Q: What is the target, and where does the binder sit?

A: It is a bacterial BolA family transcriptional regulator, possibly just one domain. The site spans a helix, a neighboring strand and nearby loops. All structures and binding effects here are model predictions, not experimental findings.

Q: The target sequence is: MTTAERIETILKERLHPAHLELRDESDRHKGHPGAASGGGHFNIFIVSAAFEGRSVLEQHRMVNEALRDLFGPDIHALALKTVPLSQWSSHSDAGPR

The starting design, a 93-residue minibinder, is: QKKKSSSKSMKDLIKEAIEYAKEVERLAKGVPVSEGAHKTLQELRKQILKLEEKEDEDDDDEEGEKILERIYEELNPIMTEIWAAIRKAKKKQ

The two are predicted to dock like this:
């Protein structure tokens, strides 16, 4: 099971996203001096009703806490875009970037 | 004014972001993070200070929200790199 698949499974179970995009950007960091840890670089775009009424910091913490056990051996760095469900249908941020 | 997106005022959100950025920067000093991470933290400090000074004169809360979102998008990979580095350092011993 890939790290990307593990991330997707965990986030679906914990945050019930209305939309979830996941990119494994580890190839861009192959040979990078900091990549000796063996973990990958991931970009996540996630939309969830669980984020309603929470600050961006709180939303990011919810994701980071869900994935806590993966940091180090599986995840070297994690970039996040979090969106409360009420804000997504009227303003798409083009997702992937 | 931005009551539906968060229960906190824009001033409270800016203060929260400043405190988080300071924590990330403090932690980064204790672990080997990339040179790019240090450069990013340096630039983010400037952006946060500009946001803080505009807080009193800027009535466009939508712009402030977008700036904060961008700041957090750049801070999170640094914070998680720090977590990964901490675990790597313990494994090395």
């Amino acid at each position: 099971m890939t790290t990307a698949e593990r991330i997707e499974t965990i986030l679906k179970e914990r945050l019930h996203p209305a939309h979830l995009e996941l990119r494994d950007e580890s190839d861009r960091h192959k040979g990078h001096p900091g990549a000796a840890s063996g973990g990958g670089h991931f970009n996540i775009f996630i939309v969830s009703a669980a984020f309603e009424g929470r600050s961006v910091l709180e939303q990011h913490r919810m994701v980071n806490e869900a994935l806590r056990d993966l940091f180090g051996p599986d995840i070297h760095a994690l970039a996040l875009k979090t969106v409360p469900l009420s804000q997504w249908s009227s303003h798409s941020d083009a997702g992937p970037r | 004014q931005k009551k539906k997106s968060s229960s906190k005022s824009m001033k409270d959100l800016i203060k929260e972001a400043i405190e988080y950025a300071k924590e990330v920067e403090r932690l980064a000093k204790g672990v080997p993070v990339s040179e790019g991470a240090h450069k990013t933290l340096q630039e983010l400090r400037k952006q946060i200070l500009k946001l803080e000074e505009k807080e009193d004169e800027d009535d466009d809360d939508e712009e402030g929200e977008k700036i904060l979102e961008r700041i957090y998008e750049e801070l999170n990979p640094i914070m998680t790199e720090i977590w990964a580095a901490i675990r790597k350092a313990k494994k090395k011993q």

How do they meet?

A: Binder helix 3 runs along the target's strand, from H76 to K81, while helix 1 reaches the target's S55 and L57. Below, target residues are always labelled as such; all others belong to the binder.

Q: What does the first step, S7N+A84H+R87A, do?

A: Predicted binding is greatly reduced, and no reliable pose emerges. A84 rested against target H76, where histidine may be too bulky. Loop residue S7 had no lasting contact, and R87 only grazed the target.

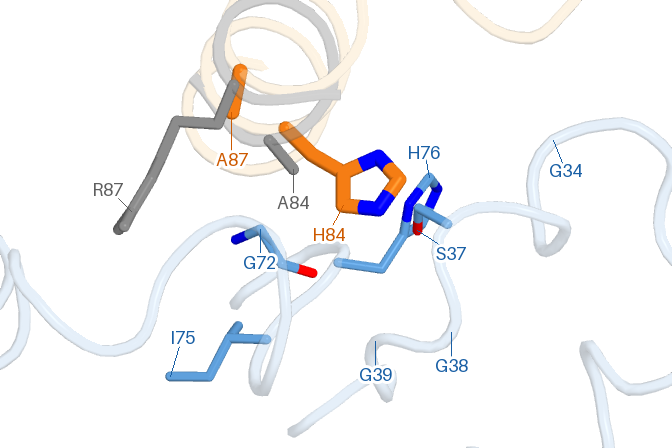
A84H and R87A near target G72, I75 and H76, with old side chains gray, new ones orange and target residues blue. Each close-up shows one of several predicted models, with close polar atoms joined by dashes; the text counts only contacts that most of the models share.

Q: And S5T+E69D+P77V+K88G?

A: This is expected to be a much weaker binder, with no dependable placement. In helix 3, E69 formed a salt bridge with target K81, P77 lay on target L78 and A79, and K88 touched target S37. Shorter aspartate may not reach its partner, and glycine can loosen a helix.

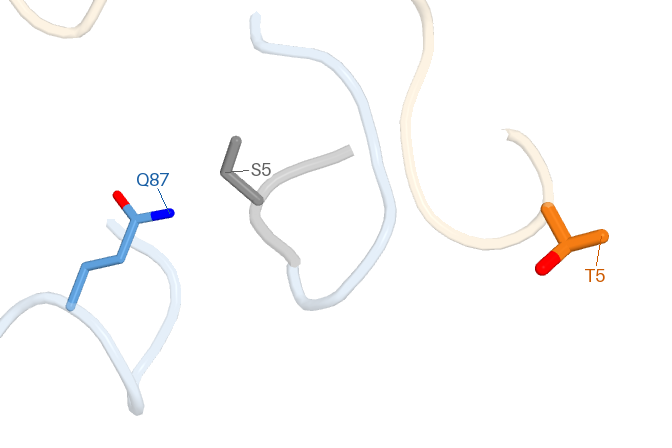
S5T beside target Q87.

Q: What about K8S+L13A+E73M+E81H?

A: It is computed to be highly unfavorable, leaving the pose uncertain. Methionine cannot keep E73's salt bridge to target K81, and E81's contact with target H76 is also altered. K8 and L13 only brushed the target, though L13A could weaken helix 1's packing.

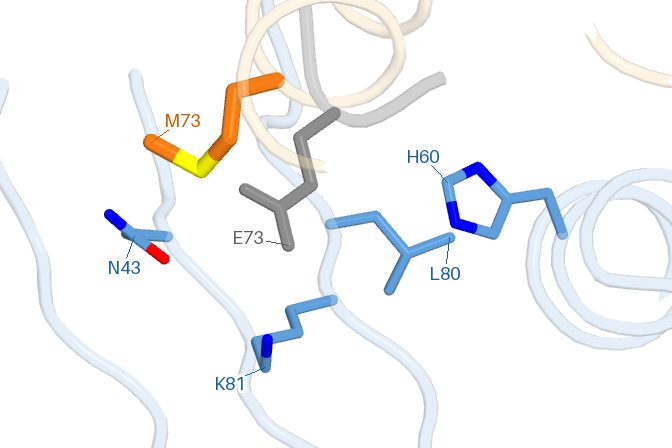
E73M near target H60, L80 and K81.

Q: How does Y20L+Y72E+P77K+E81K fare?

A: It is predicted to bind far worse, without a clear pose. Y20 in helix 1 and Y72 in helix 3 both covered target L57, and Y72 also covered target V56. Putting charges at 72 and 77, against nonpolar surfaces, is probably costly.

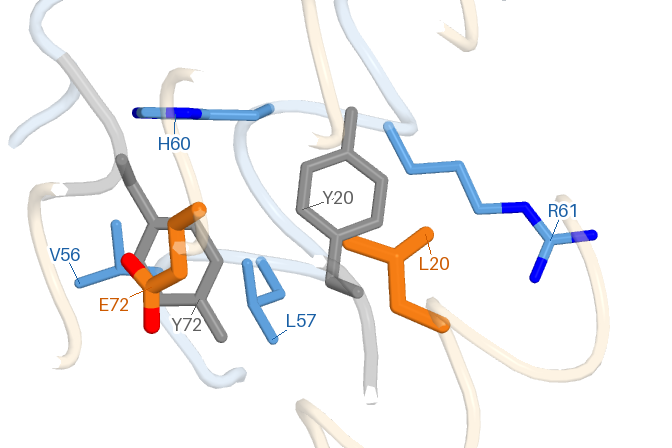
Y72E and Y20L by target V56, L57 and H60.

Q: And Y72Q+P77F+K88M?

A: Predicted binding is sharply reduced, and the binder finds no convincing position. Glutamine removes the ring covering target V56 and L57, while phenylalanine may crowd the strand at target L78 and A79, where compact proline fitted.

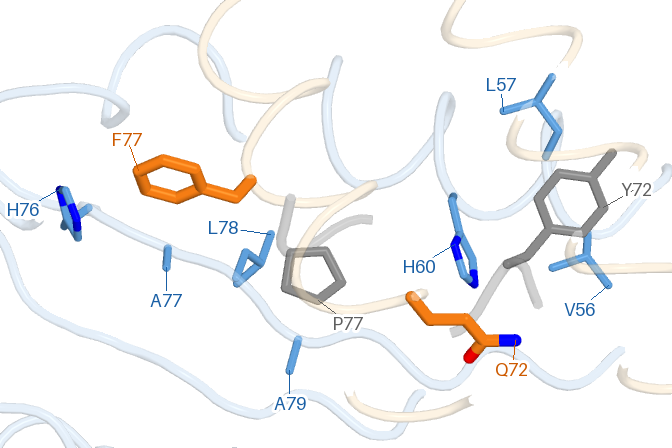
P77F and Y72Q with target V56, L57, L78 and A79.

Q: What happens with K4R+S5A+A84S?

A: The design is predicted to bind better and becomes the best design so far. S84 keeps alanine's contact with target H76 and adds hydrogen bonds to the backbone of target G72, I75 and H76. A small hydroxyl seems well suited to this loop. However, A5 also gains a backbone hydrogen bond to target G53, and R4 grazes target Q87, so the credit cannot be divided.

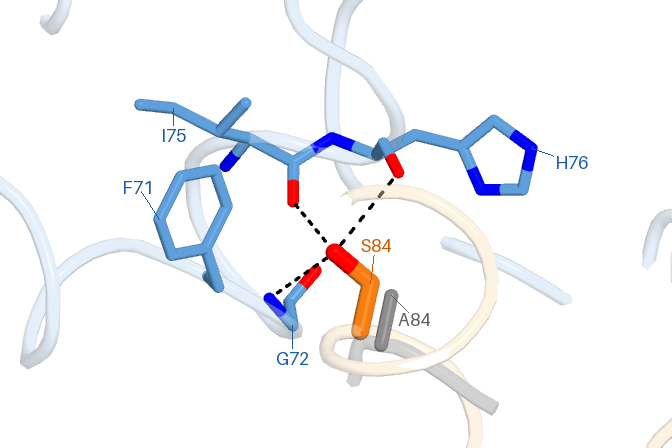
A84S among target F71, G72, I75 and H76.

Q: Building on that, what does E69K+T80W+K88G do?

A: It is computed to be strongly unfavorable, with no trustworthy pose. T80 nestled against target F71 and L78 and hydrogen-bonded to the latter's backbone; tryptophan is probably too large there. K69 may also repel target K81, and G88 has no side chain to lay on target G72.

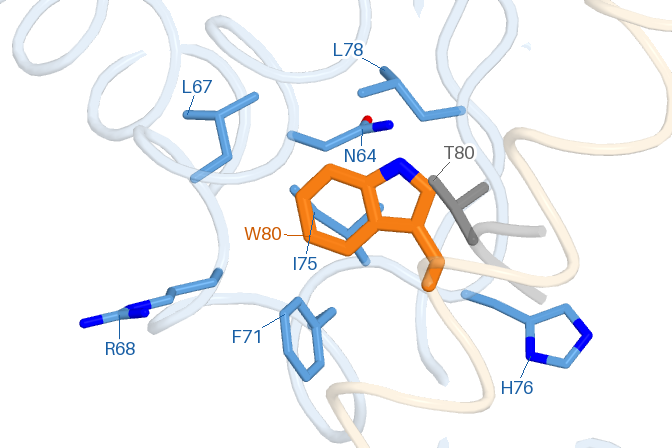
T80W near target F71, I75 and L78.

Q: And N76R+P77M+E81Y?

A: A far weaker binder is expected, and its placement is unresolved. N76 hydrogen-bonded to target N64 and the backbone of target L78, while touching target L80. Long, charged arginine is unlikely to reproduce that geometry, and the other two mutations add bulk along the same strand.

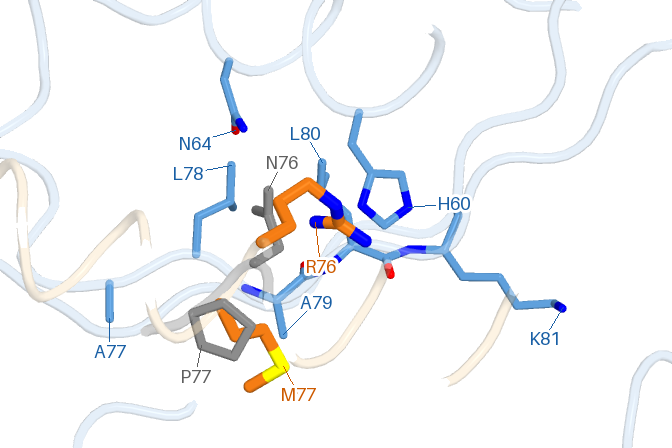
N76R and P77M with target N64, L78, A79 and L80.

Q: What comes of E65M+E81I+W83L+R87Q?

A: Predicted binding is improved, making this the best design so far. Nonpolar I81 touches target A77 as well as the target H76 that glutamate reached. Q87 stays on target F71 and removes a positive charge near target R68, plausibly easing repulsion. L83 retains tryptophan's contact with target F71 but loses target N64, and S84 now meets that phenylalanine too. Position 65 has no lasting contact either way, and no mutation is isolated.

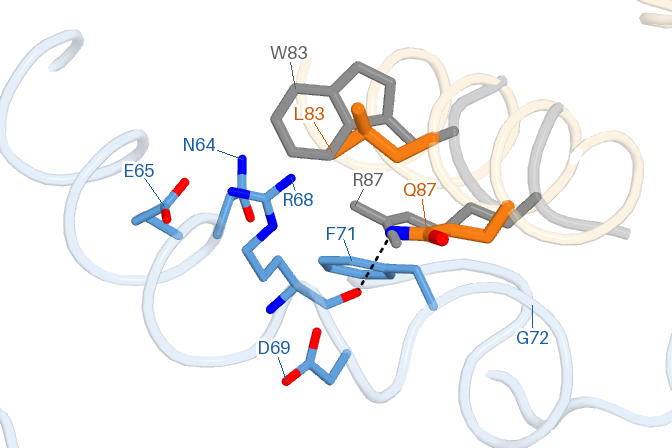
R87Q and W83L near target N64, R68 and F71.

Q: From that design, what about A5V+K8R+E73N+S84E?

A: It is predicted to bind much worse, with no settled pose. Glutamate at 84 cannot donate serine's hydrogen bonds and may crowd the target loop. Also altered are A5 on target P84, E73 on target K81, and K8's salt bridge with target E58.

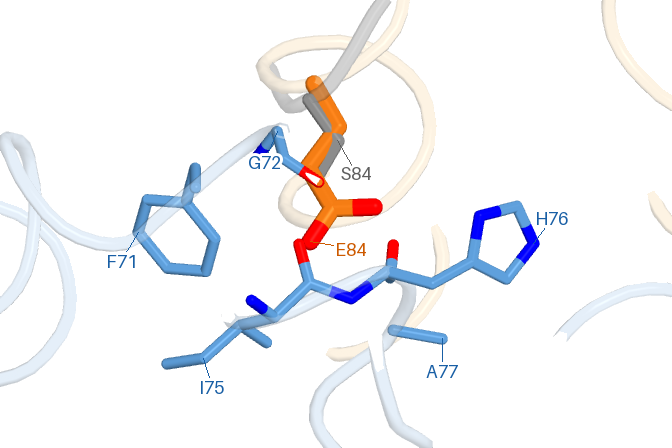
S84E beside target G72, I75 and H76.

Q: And E53K+Y72M+N76S?

A: This is expected to be a weaker binder. M72 holds target V56 but loses target L57. S76 bonds to the backbone of target L78 and L80 but no longer reaches target N64. The binder shifts: Y20 gains a hydrogen bond to target H60, while K8 loses its salt bridge and E16 trades its original contacts for others. Position 53, in helix 2, stays out of contact.

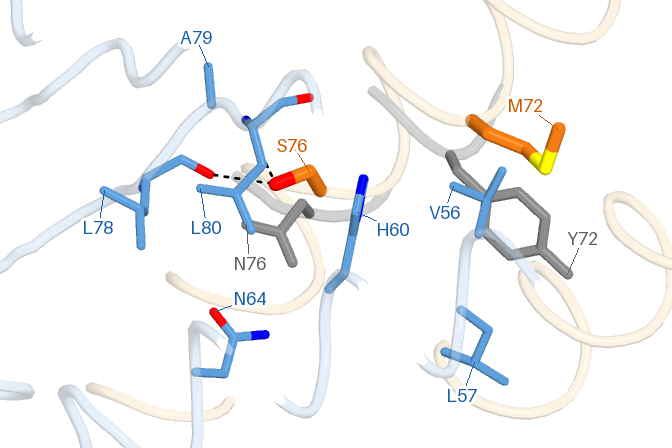
N76S and Y72M with target V56, L57, N64 and L78.

Q: How about E74P+N76S+P77V+T80S?

A: Predicted binding is reduced, with a similar shift. S76 loses asparagine's bonds to target N64 and L78, bonding to target L80's backbone instead. V77 touches target A79 but loses target L78, whereas S80 keeps threonine's contacts and adds target A77. P74 makes no lasting contact but could distort helix 3.

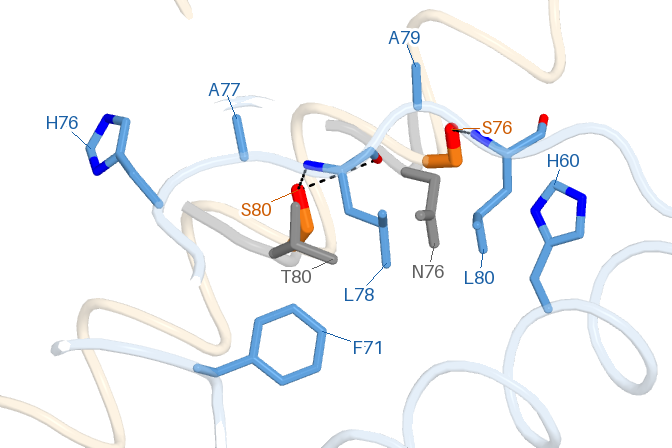
T80S and N76S along target F71, A77, L78 and L80.

Q: What does A5D+N76Y+Q87L+K88T give?

A: It is computed to be very unfavorable. Y76 lies against target H60 and L78 through L80 but makes neither of asparagine's hydrogen bonds, suggesting that packing cannot replace them. D5 leaves target P84, T88 loses lysine's bond to target S37's backbone, and I81 comes off target H76. L87 does add a contact with target R68.

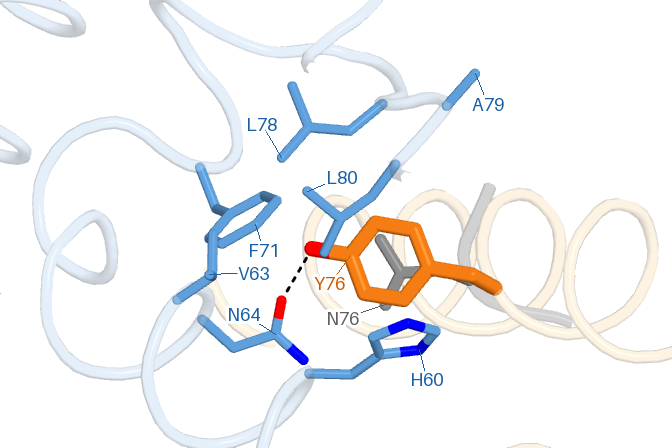
N76Y near target H60, N64, L78 and L80.

Q: And K11R+N76S+K90A?

A: The design is predicted to bind far worse. S76 again bonds to the strand but misses target N64, and the same shift breaks K8's salt bridge. Position 11 has no lasting contact before or after, and K90A removes a like charge near target R68. That makes N76S the likeliest cause, though effects on the binder's fold remain possible.

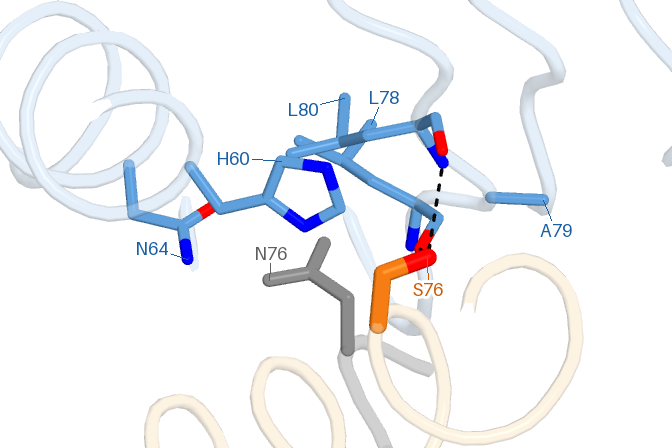
N76S with target N64, L78 and L80.

Q: What about Y72M+N76S+T80S?

A: Predicted binding is heavily reduced. M72 loses target L57, S76 loses target N64, and the pose slips again, although S80 preserves threonine's contacts. These contacts do not explain why the loss exceeds that of E53K+Y72M+N76S.

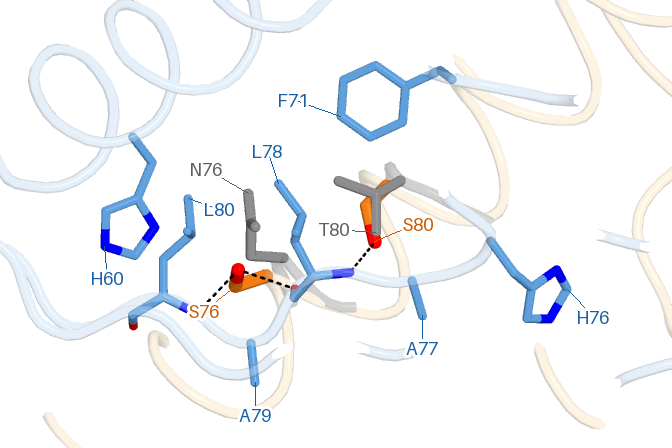
T80S and N76S beside target F71, L78 and L80.

Q: How does S6A+Y72V+E73D+P77A fare?

A: A weaker binder is expected. V72 still touches target V56 and L57, but A77 only skims target L78, D73 moves from target K81 to target H60, and A6 leaves target S55. N76 loses its bond to the strand and K8 its salt bridge, so smaller side chains may loosen their neighbors' fit too.

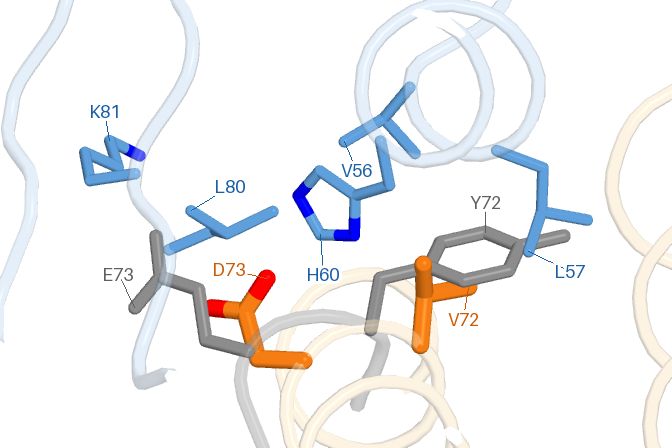
Y72V and E73D near target V56, L57, H60 and K81.

Q: And E73R+N76I+S84T?

A: It is computed to be severely unfavorable, and the binder adopts a different pose. I76 merely grazes target R14, H16 and A50, away from its former partners, while R73 and T84 hold no lasting contact. Isoleucine's side chain cannot hydrogen-bond, arginine may repel target K81, and threonine's extra methyl may crowd the loop.

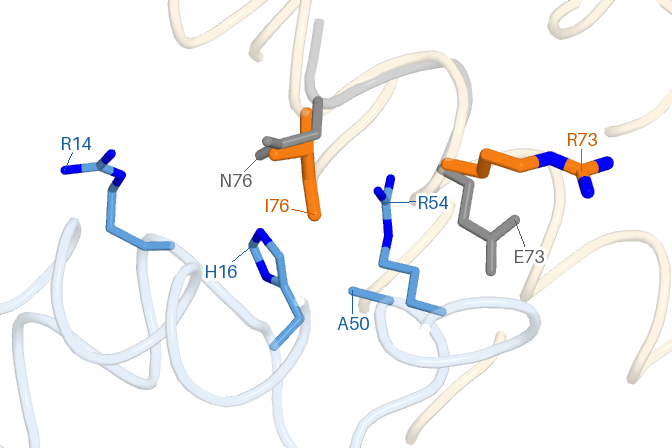
N76I and E73R with target R14, H16 and A50.

Q: What about E23K+Y72R+N76S?

A: It is predicted to bind much worse, with no credible pose. E23 in helix 1 formed a salt bridge with target R61, which lysine would repel. R72 brings charge to target V56 and L57, and N76 is shortened again.

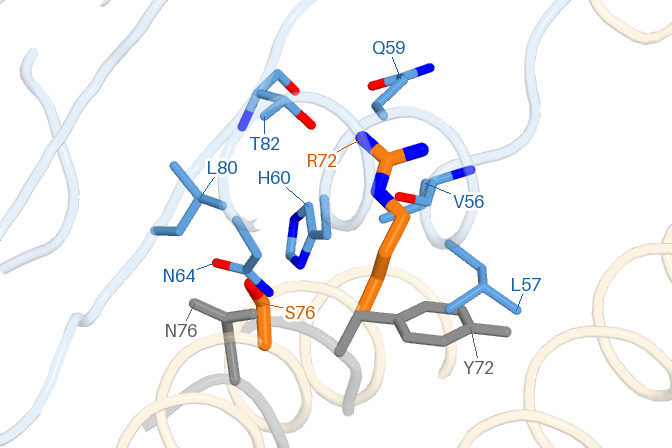
N76S and Y72R near target V56, L57 and N64.

Q: Which design comes out best overall?

A: The one combining K4R+S5A+A84S with E65M+E81I+W83L+R87Q. It is predicted to bind far better than the start, and its modelled interface is confident.

Its sequence is: QKKRASSKSMKDLIKEAIEYAKEVERLAKGVPVSEGAHKTLQELRKQILKLEEKEDEDDDDEEGMKILERIYEELNPIMTIILSAIQKAKKKQ

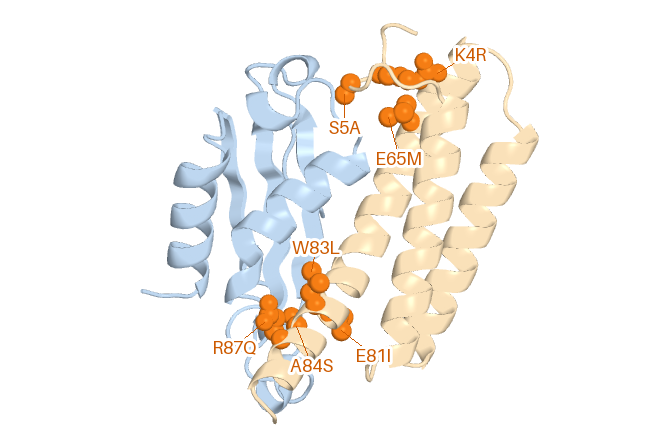
The final complex, with the target pale blue, the binder pale orange and side chains that differ from the start as orange spheres.

Q: What does this target want from a binder?

A: The predictions favor a helix fitted closely along the target's strand, though mutations always come in groups, so individual preferences are inferences. The clearest is asparagine at 76, linking target N64 to the backbone of target L78; every variant replacing it is predicted to bind worse. Compact P77 and T80 suit the strand, and S84 offers a small hydrogen-bond donor to the loop at target G72 through H76.

Around these, the predictions favor Y20 and Y72 over the nonpolar patch at target V56 and L57, I81 on target H76 and A77, and L83 and neutral Q87 on target F71. Complementary charges line the edges: K8 with target E58, E23 with target R61, and E73 near target K81.

They disfavor bulky residues at 77, 80 and 84, charge at 72, and positive side chains facing target R61 or K81.